# Mutating a nanobody against a DUF3060 protein

The target is a DUF3060 domain-containing protein from Pseudomonadaceae.

Target sequence: MPKFPLAGALLALTLAPLAQAEPVSIDGVGLTRDVPCQGQDVAITGSANHIRLTGTCGAVTVYGSEHQVSLEQGGALSVSGIQNQVTAGRVERLEVDTAKNRVQAALEGRAPNHAQLAVSGADHNLELVFKGPAVVNLSGADNQLRWSGSEPLMTVQGVDNRIERQP

Starting nanobody, numbered sequentially along the chain: QVQLQESGGGLVQAGGSLRLSCAASGSTSSIRIMGWYRQAPGKEREFVAGISSDGLTAYADSVKGRFTISRDNDTVYLQMNSLKPEDTAVYYCAAPRGSGLLDLSNMDYWGQGTQVTVSS

Co-folded model of the target and the binder:
Amino acid sequence: MPKFPLAGALLALTLAPLAQAEPVSIDGVGLTRDVPCQGQDVAITGSANHIRLTGTCGAVTVYGSEHQVSLEQGGALSVSGIQNQVTAGRVERLEVDTAKNRVQAALEGRAPNHAQLAVSGADHNLELVFKGPAVVNLSGADNQLRWSGSEPLMTVQGVDNRIERQP
Amino acid sequence: QVQLQESGGGLVQAGGSLRLSCAASGSTSSIRIMGWYRQAPGKEREFVAGISSDGLTAYADSVKGRFTISRDNDTVYLQMNSLKPEDTAVYYCAAPRGSGLLDLSNMDYWGQGTQVTVSS
């Protein structure tokens, strides 16, 4: 009985990988997560989550209360809600609203664009380093902004906001 | 002391254009930023546009894309295109002393204002 090997032609359909990184969604209460970013957007919702983002993220949104979030680098960072604590190594844009958020960040635009900061709401505590040209809009009440680095163009509205340049 | 002098206001039809000027004189070496504010009848004074000596610009959302602020030495301009009746106001030039902070509640120098009236 002769045995002939079947030479099957396998057509490999190679699908080109999509150029976009899939977004990450973290929704919960009291979660602890470490997320390595390679350009993807990240959304954090719920409360009291402890999130560490490493690498370079896209847009990062922190919505809710009492989150503790750190990121190394990102495009846009949005912090909304109450008593969130966020530390960012470098972001291009920062938006903080609602109340009582604490943010430490370095702000650096992507040339030819300048960095942007928008603060609204009340009782925020911001400690920022501007690493190049930046435009700041701060409105609301009882917000504290301590900053160093390049002097931004700042517009301020509202009451009892405190802005202090650091050495 | 710094003195700010606006000019270029007037009456214009909706959709038209005006260019405002603000000349700063006196001890201007401490002026790092200048801005435009406006006050319509019955309303509070509000921010319109600002420019730093480095050429950074900021605009109120209501005027973005229609107004352009620019600076030539101690003179600041506001080019206003596509004017609307709601742009009717007295326009004021402003500058803080020694800072890059435009804060309506803590402004050091104001011009006298120039009237802009946009008819429908």
């Amino acid at each position: 009985m002769p045995k002939f090997p079947l030479a099957g032609a396998l057509l490999a359909l190679t699908l080109a990988p999509l150029a976009q990184a899939e977004p990450v969604s973290i929704d919960g209460v009291g979660l602890t997560r470490d997320v390595p970013c390679q350009g993807q957007d990240v959304a954090i919702t719920g409360s009291a989550n402890h999130i560490r983002l490493t690498g370079t993220c896209g847009a990062v949104t922190v919505y809710g209360s009492e989150h503790q979030v750190s990121l190394e680098q990102g495009g846009a960072l949005s912090v909304s809600g109450i008593q969130n604590q966020v530390t960012a190594g470098r972001v291009e844009r920062l938006e903080v609203d609602t109340a009582k958020n604490r943010v430490q960040a370095a702000l650096e635009g992507r040339a030819p664009n300048h960095a942007q900061l928008a603060v609204s709401g009340a009782d925020h505590n911001l400690e920022l380093v501007f690493k190049g040209p930046a435009v700041v809009n701060l409105s609301g009440a009882d917000n504290q902004l301590r900053w160093s680095g390049s002097e931004p163009l700042m517009t301020v509205q509202g009451v009892d906001n405190r802005i202090e340049r650091q050495p | 002391q710094v003195q700010l002098q606006e000019s270029g206001g007037g009456l214009v039809q909706a959709g038209g254009s005006l260019r405002l000027s603000c000349a700063a004189s006196g001890s201007t070496s401490s002026i790092r930023i200048m801005g435009w504010y406006r006050q319509a009848p019955g309303k509070e004074r509000e921010f319109v546009a600002g420019i730093s000596s480095d050429g950074l610009t900021a605009y109120a959302d209501s005027v973005k894309g229609r107004f352009t602020i620019s600076r030539d030495n101690d003179t600041v301009y506001l080019q206003m295109n596509s004017l609307k009746p709601e742009d009717t106001a007295v326009y004021y030039c402003a500058a803080p002393r020694g800072s890059g902070l435009l804060d309506l509640s803590n402004m050091d120098y104001w011009g006298q204002g120039t009237q802009v009236t946009v008819s429908s």

All structures and effects described here are computed predictions, and none has been confirmed by experiment.

## Arg32Leu/Asp103Glu

The starting nanobody serves as the first template. Its Arg32, in CDR1, forms a salt bridge with target Glu151, while its Asp103, in CDR3, rests against target Val156. The Arg32Leu/Asp103Glu variant is predicted to lose much of its affinity, and no reliable complex emerges. Losing the charge pair is a plausible cause, although neither mutation is tested alone.

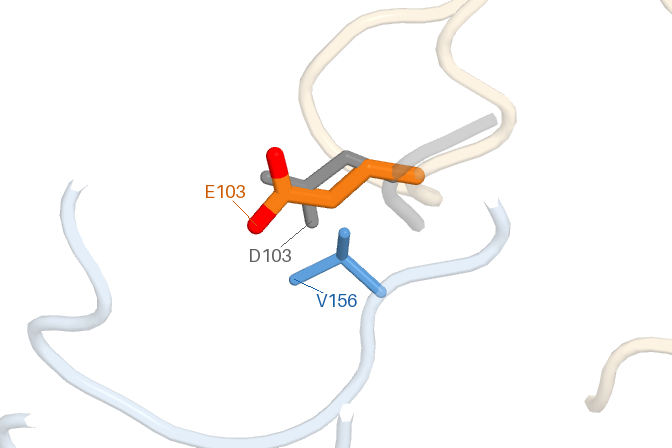
Asp103Glu beside target Val156, with the old side chain gray, the new one orange and the target blue. Throughout, dashed lines are the polar contacts of just the one model drawn; some don't hold up in repeat predictions, and the text doesn't count them.

## Leu102Tyr

Leu102 in CDR3 lies against target Thr155 and makes backbone hydrogen bonds with the target strand at Met154 and Val156. For the Leu102Tyr variant, predicted affinity declines sharply. The binding mode becomes uncertain, perhaps because a larger, polar-tipped ring fits beside the paired backbones less well than leucine.

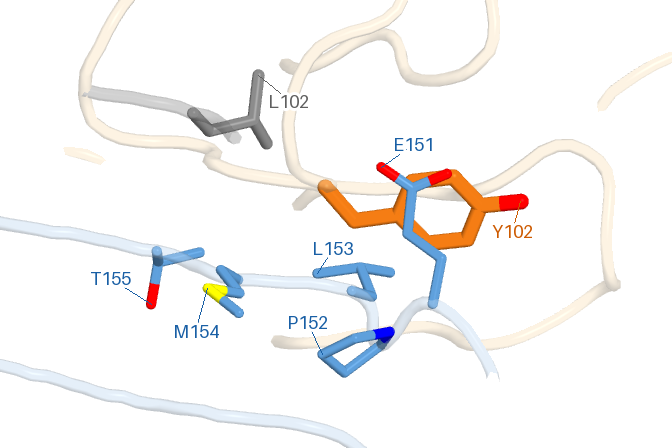
Leu102Tyr overlaid on the template's pose, with target residues Glu151 through Thr155.

## Ile33Leu/Ser52Gly

Ile33 in CDR1 packs against target Leu153, which Ser52 in CDR2 only grazes. With Ile33Leu/Ser52Gly, modelled binding weakens. Both new residues touch Leu153 lightly, and binder Leu104 gains a backbone hydrogen bond with target Val156. Looser packing or the flexibility of glycine may outweigh that gain.

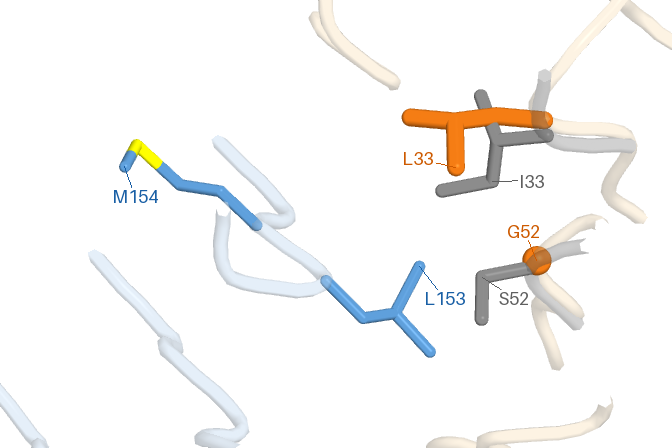
Ile33Leu/Ser52Gly with target Leu153 and Met154.

## Leu102Val/Leu104Phe

In CDR3, Leu102 pairs with the target strand, while Leu104 just brushes target Val156. The Leu102Val/Leu104Phe form is expected to grip the target far less tightly. It has no dependable placement. The shorter valine may lose packing, or the phenylalanine may crowd its surroundings.

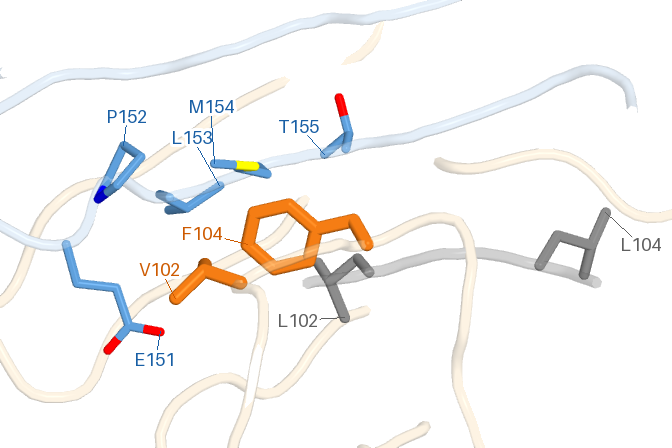
Leu102Val/Leu104Phe overlaid on the template's pose, with target residues Glu151 through Thr155.

## Leu101Ser

Leu101 in CDR3 covers a hydrophobic patch formed by target Met154, Val156 and Ile163. The Leu101Ser variant is predicted to lose a great deal of affinity. Its contacts cannot be assigned, but a small, polar serine is probably a poor cover for this nonpolar surface.

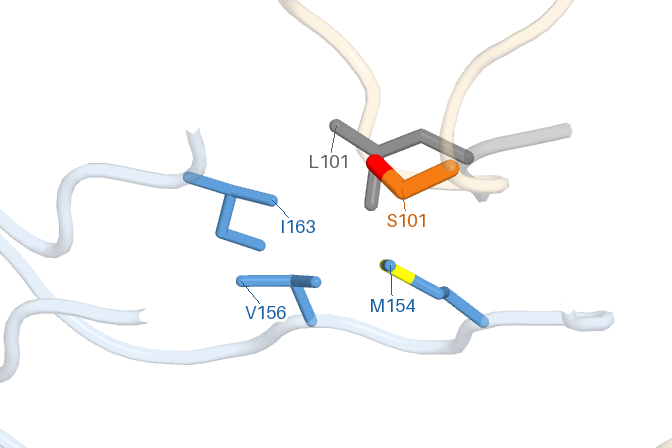
Leu101Ser with target Met154, Val156 and Ile163.

## Leu101Pro

The same binder leucine, lying on target Met154, Val156 and Ile163, now becomes proline. For the Leu101Pro variant, computed affinity improves, and it becomes the template. Pro101 keeps Met154 and Val156 but gives up Ile163. Elsewhere, binder Leu56 gains contact with target Val135, and binder Ser99 with target Glu151. Proline is nonpolar and restricts backbone rotation, so it may steady the loop while still covering part of the patch.

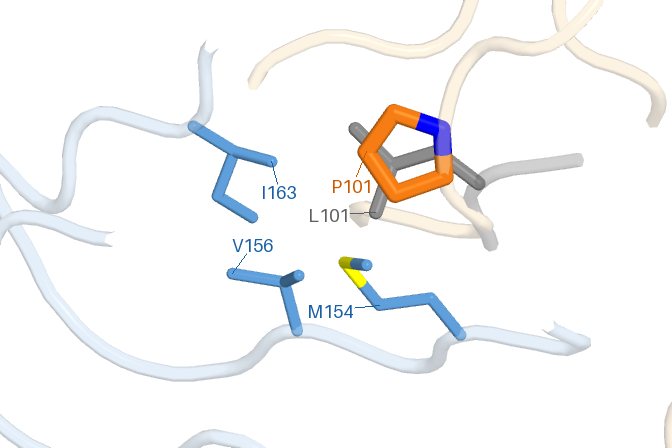
Leu101Pro with target Met154, Val156 and Ile163.

## Gly50Lys

Gly50 in CDR2 makes only glancing contact with target Leu153. With Gly50Lys, predicted binding weakens greatly, leaving no well-defined complex. A long, charged side chain probably finds neither room nor a partner beside the hydrophobic Leu153.

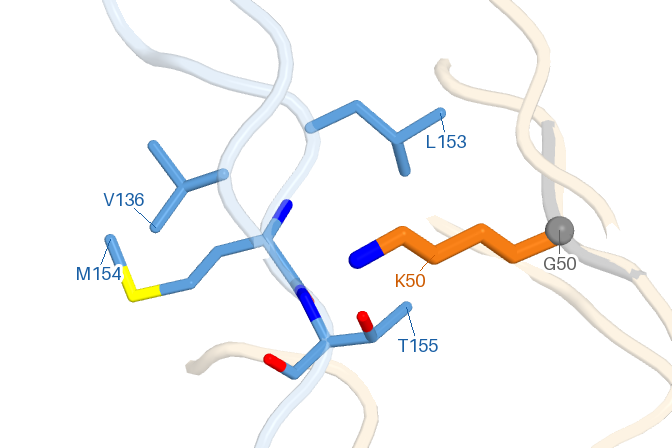
Gly50Lys overlaid on the template's pose, with target Val136, Leu153, Met154 and Thr155.

## Ile33Ala/Asp103Glu

Binder Ile33 leans on target Leu153, and binder Asp103 on target Val156. The Ile33Ala/Asp103Glu form is predicted to grip the target more tightly, and both mutations join Pro101 in the template. Glu103 stays against Val156. Ala33 scarcely reaches Leu153, but binder Leu102 now packs there, while binder Ser99 loses its packing with target Glu151. The smaller alanine may let Leu102 settle closer, although either mutation could supply the gain.

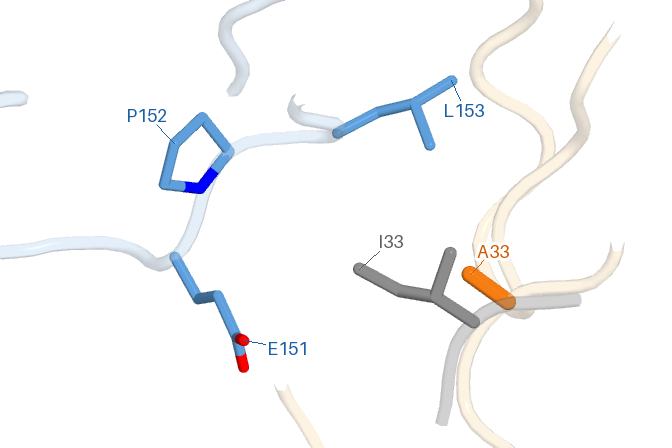
Ile33Ala with target Glu151, Pro152 and Leu153.

## Gly50Lys/Leu102Thr

Binder Gly50 skims target Leu153, while binder Leu102 contacts Leu153 and Thr155 and pairs with their strand. The Gly50Lys/Leu102Thr variant is expected to lose much of the template's affinity. No trustworthy arrangement is found. Lys50 is already damaging alone in the previous template, so this says little about threonine.

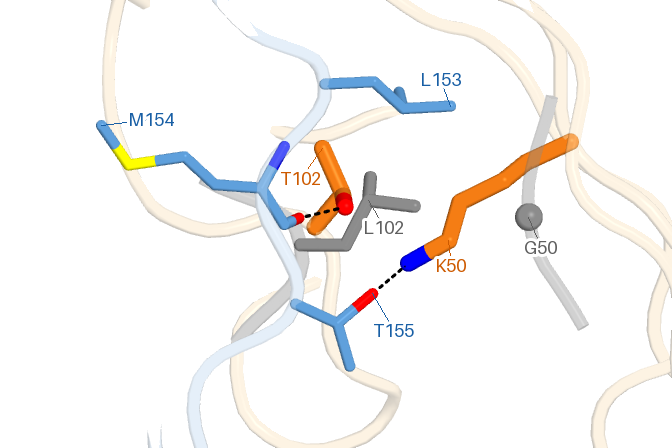
Gly50Lys/Leu102Thr with target Leu153, Met154 and Thr155.

## Gly100Tyr/Pro101Ile

In CDR3, the backbone of Gly100 hydrogen-bonds to target Glu151, and Pro101 sits on target Met154 and Val156. For the Gly100Tyr/Pro101Ile variant, predicted affinity holds about steady, and the template is unchanged. Tyr100 lies across target Glu151, Pro152 and Leu153 and bonds to the Met154 backbone, while Ile101 contacts target Met154 and Ile163. The added packing may be offset by the lost Glu151 hydrogen bond and Val156 contact.

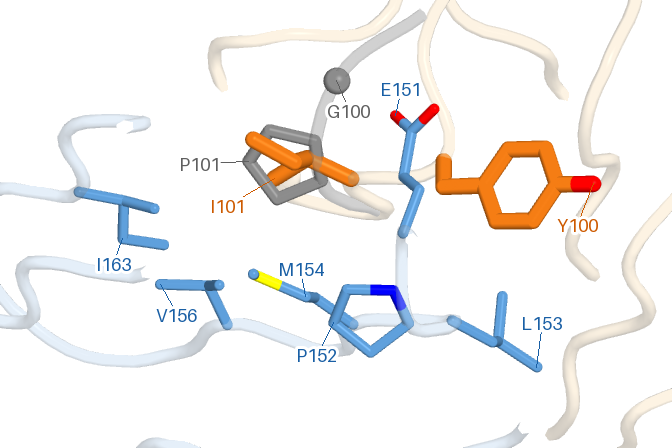
Gly100Tyr/Pro101Ile, with the template overlaid on the new pose, beside target Glu151 through Met154, Val156 and Ile163.

## Leu56Ser/Leu102Phe

Leu56 in CDR2 nestles among target His114, Pro133, Val135 and Leu153, and binder Leu102 rests on target Leu153 and Thr155. With Leu56Ser/Leu102Phe, modelled binding weakens severely. The nanobody cannot be placed with confidence. Serine would leave a largely nonpolar site poorly filled, though the phenylalanine may also contribute.

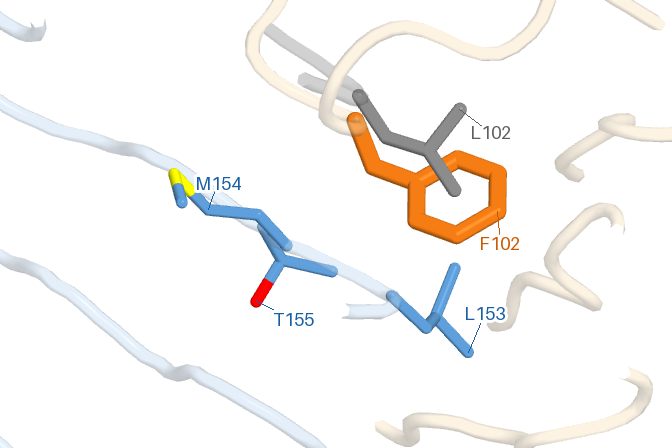
Leu102Phe overlaid on the template's pose, with target Leu153, Met154 and Thr155.

## Ile51Tyr/Leu102Gly

Ile51 in CDR2 hardly meets target Leu153, whereas binder Leu102 engages that strand through both side chain and backbone. The Ile51Tyr/Leu102Gly form is predicted to hold the target far less tightly, and its binding mode is unresolved. Glycine removes the packing side chain and probably loosens the loop, while the tyrosine's share is unknown.

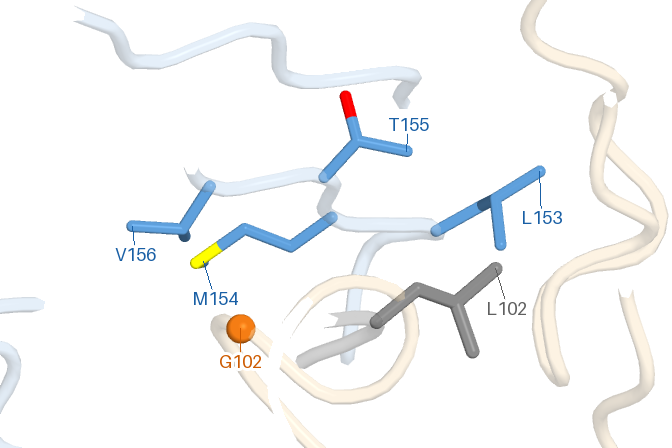
Leu102Gly overlaid on the template's pose, with target residues Leu153 through Val156.

## Leu56Tyr

Binder Leu56, in contact with target His114, Pro133, Val135 and Leu153, now changes alone. The Leu56Tyr variant suffers a large loss of computed affinity. No credible complex results, suggesting that this site suits a compact aliphatic group better than a long aromatic one.

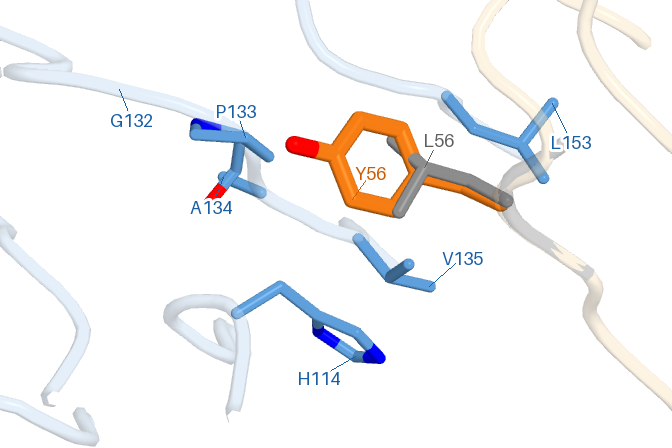
Leu56Tyr overlaid on the template's pose, with target His114, Gly132 through Val135, and Leu153.

## Asp54Glu

Asp54 in CDR2 has no consistent contact with the target. For the Asp54Glu variant, predicted affinity is essentially unchanged, and the template keeps Asp54. Glutamate also finds no steady partner, so extending the same charge by a methylene group probably matters little.

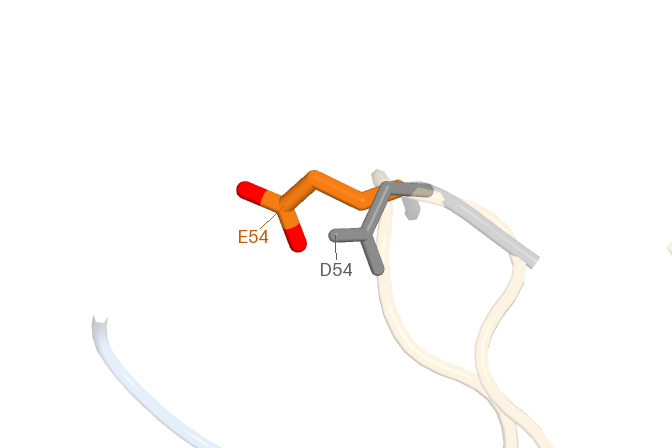
Asp54Glu, with no target residue near enough to be drawn.

## Ser99His/Glu103Phe

In CDR3, Ser99 lightly touches target Glu151, and Glu103 lies against target Val156. With Ser99His/Glu103Phe, binding is expected to weaken greatly. There is no reliable structure to explain why. Either ring could disturb the stretch of loop between them, which pairs with the target strand.

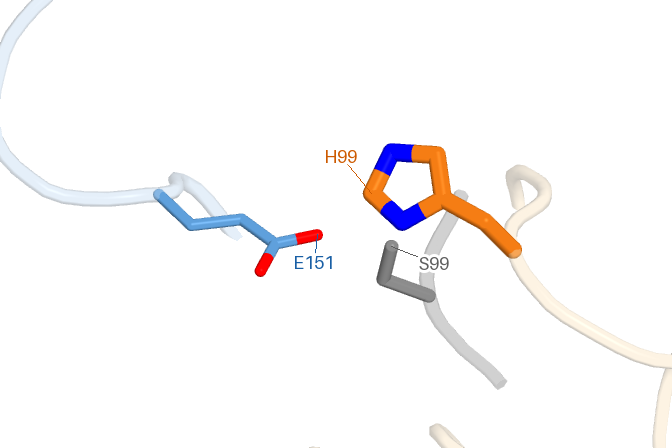
Ser99His with target Glu151.

## Leu102Trp

Binder Leu102 packs against target Leu153 and Thr155, with backbone bonds to Met154 and Val156. The Leu102Trp form is predicted to grip the target much less tightly. As with tyrosine, no convincing placement appears. The broad, rigid indole probably cannot reproduce leucine's fit against the strand.

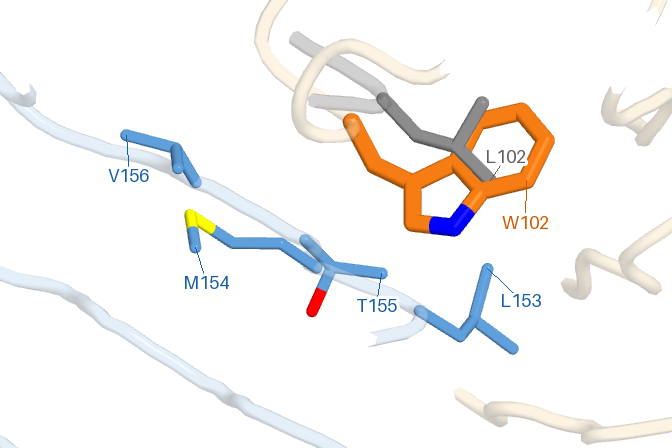
Leu102Trp overlaid on the template's pose, with target residues Leu153 through Val156.

## Gly100Leu/Pro101Leu

Binder Gly100 offers a backbone hydrogen bond to target Glu151. Its neighbor Pro101, which here reverts to leucine, covers target Met154 and Val156. The Gly100Leu/Pro101Leu variant is predicted to gain affinity and becomes the template. Leu100 packs against target Glu151 and Pro152 and bonds to the Met154 backbone, while Leu101 retains proline's contacts. New packing at position 100 is a likely contributor, but the mutations are not separated, and the contacts do not explain why the similar Tyr100/Ile101 pair brings no gain.

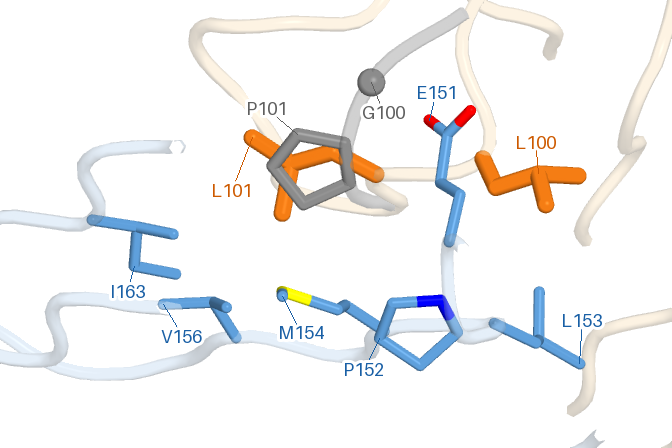
Gly100Leu/Pro101Leu, with the earlier binder overlaid on the new pose, beside target Glu151 through Met154, Val156 and Ile163.

## Leu100Gly/Leu102Phe

Binder Leu100 rests on target Glu151 and Pro152, and binder Leu102 on target Leu153 and Thr155. For the Leu100Gly/Leu102Phe variant, computed affinity declines. Gly100 hydrogen-bonds to target Glu151 and Met154 but loses the side-chain packing. Phe102 preserves leucine's contacts, and binder Ala58 gains contact with Leu153. A ring can therefore be accommodated at position 102, and the decline may reflect a poorer fit there, the loss of Leu100, or both.

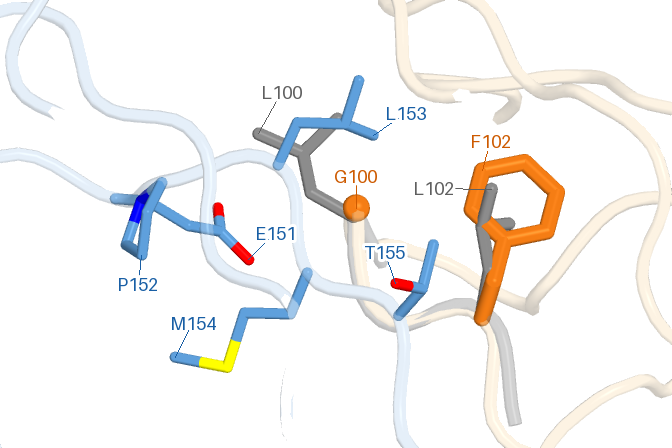
Leu100Gly/Leu102Phe with target residues Glu151 through Thr155.

## Ile33Ala/Gly100Leu/Asp103Glu in combination

The best design overall carries these three mutations, with position 101 back at its original leucine. Its modelled interface is confident, and it is predicted to bind far better than the starting nanobody.

Final sequence: QVQLQESGGGLVQAGGSLRLSCAASGSTSSIRAMGWYRQAPGKEREFVAGISSDGLTAYADSVKGRFTISRDNDTVYLQMNSLKPEDTAVYYCAAPRGSLLLELSNMDYWGQGTQVTVSS

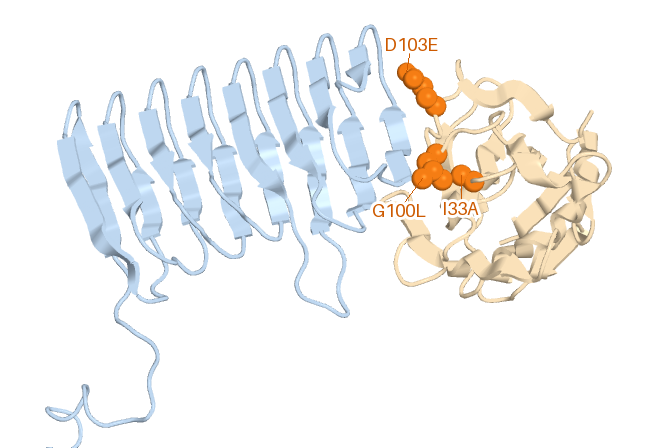
The final complex, with the target pale blue, the binder pale orange and the side chains that differ from the start as orange spheres.

## What the target wants from a binder

The predictions favor a CDR3 that pairs its backbone with target Met154 and Val156 and covers the neighboring surface with nonpolar side chains. Leucine suits binder position 100, over target Glu151 and Pro152. Position 101 takes leucine or proline, and position 102 prefers leucine, since every variant replacing it fares worse. Glu103 on target Val156 is favored in combination with a small Ala33.

Around this core, the best model keeps binder Leu56 among target His114, Pro133, Val135 and Leu153, framework Phe47 against target Thr155 and Gln157, and binder Arg32 in its salt bridge with target Glu151.

The clearest binder substitutions to avoid are serine at 101, tyrosine or tryptophan at 102, tyrosine at 56 and lysine at 50. Removing Arg32 or placing rings at 99 and 103 also looks unfavorable, though that evidence comes only from paired mutations.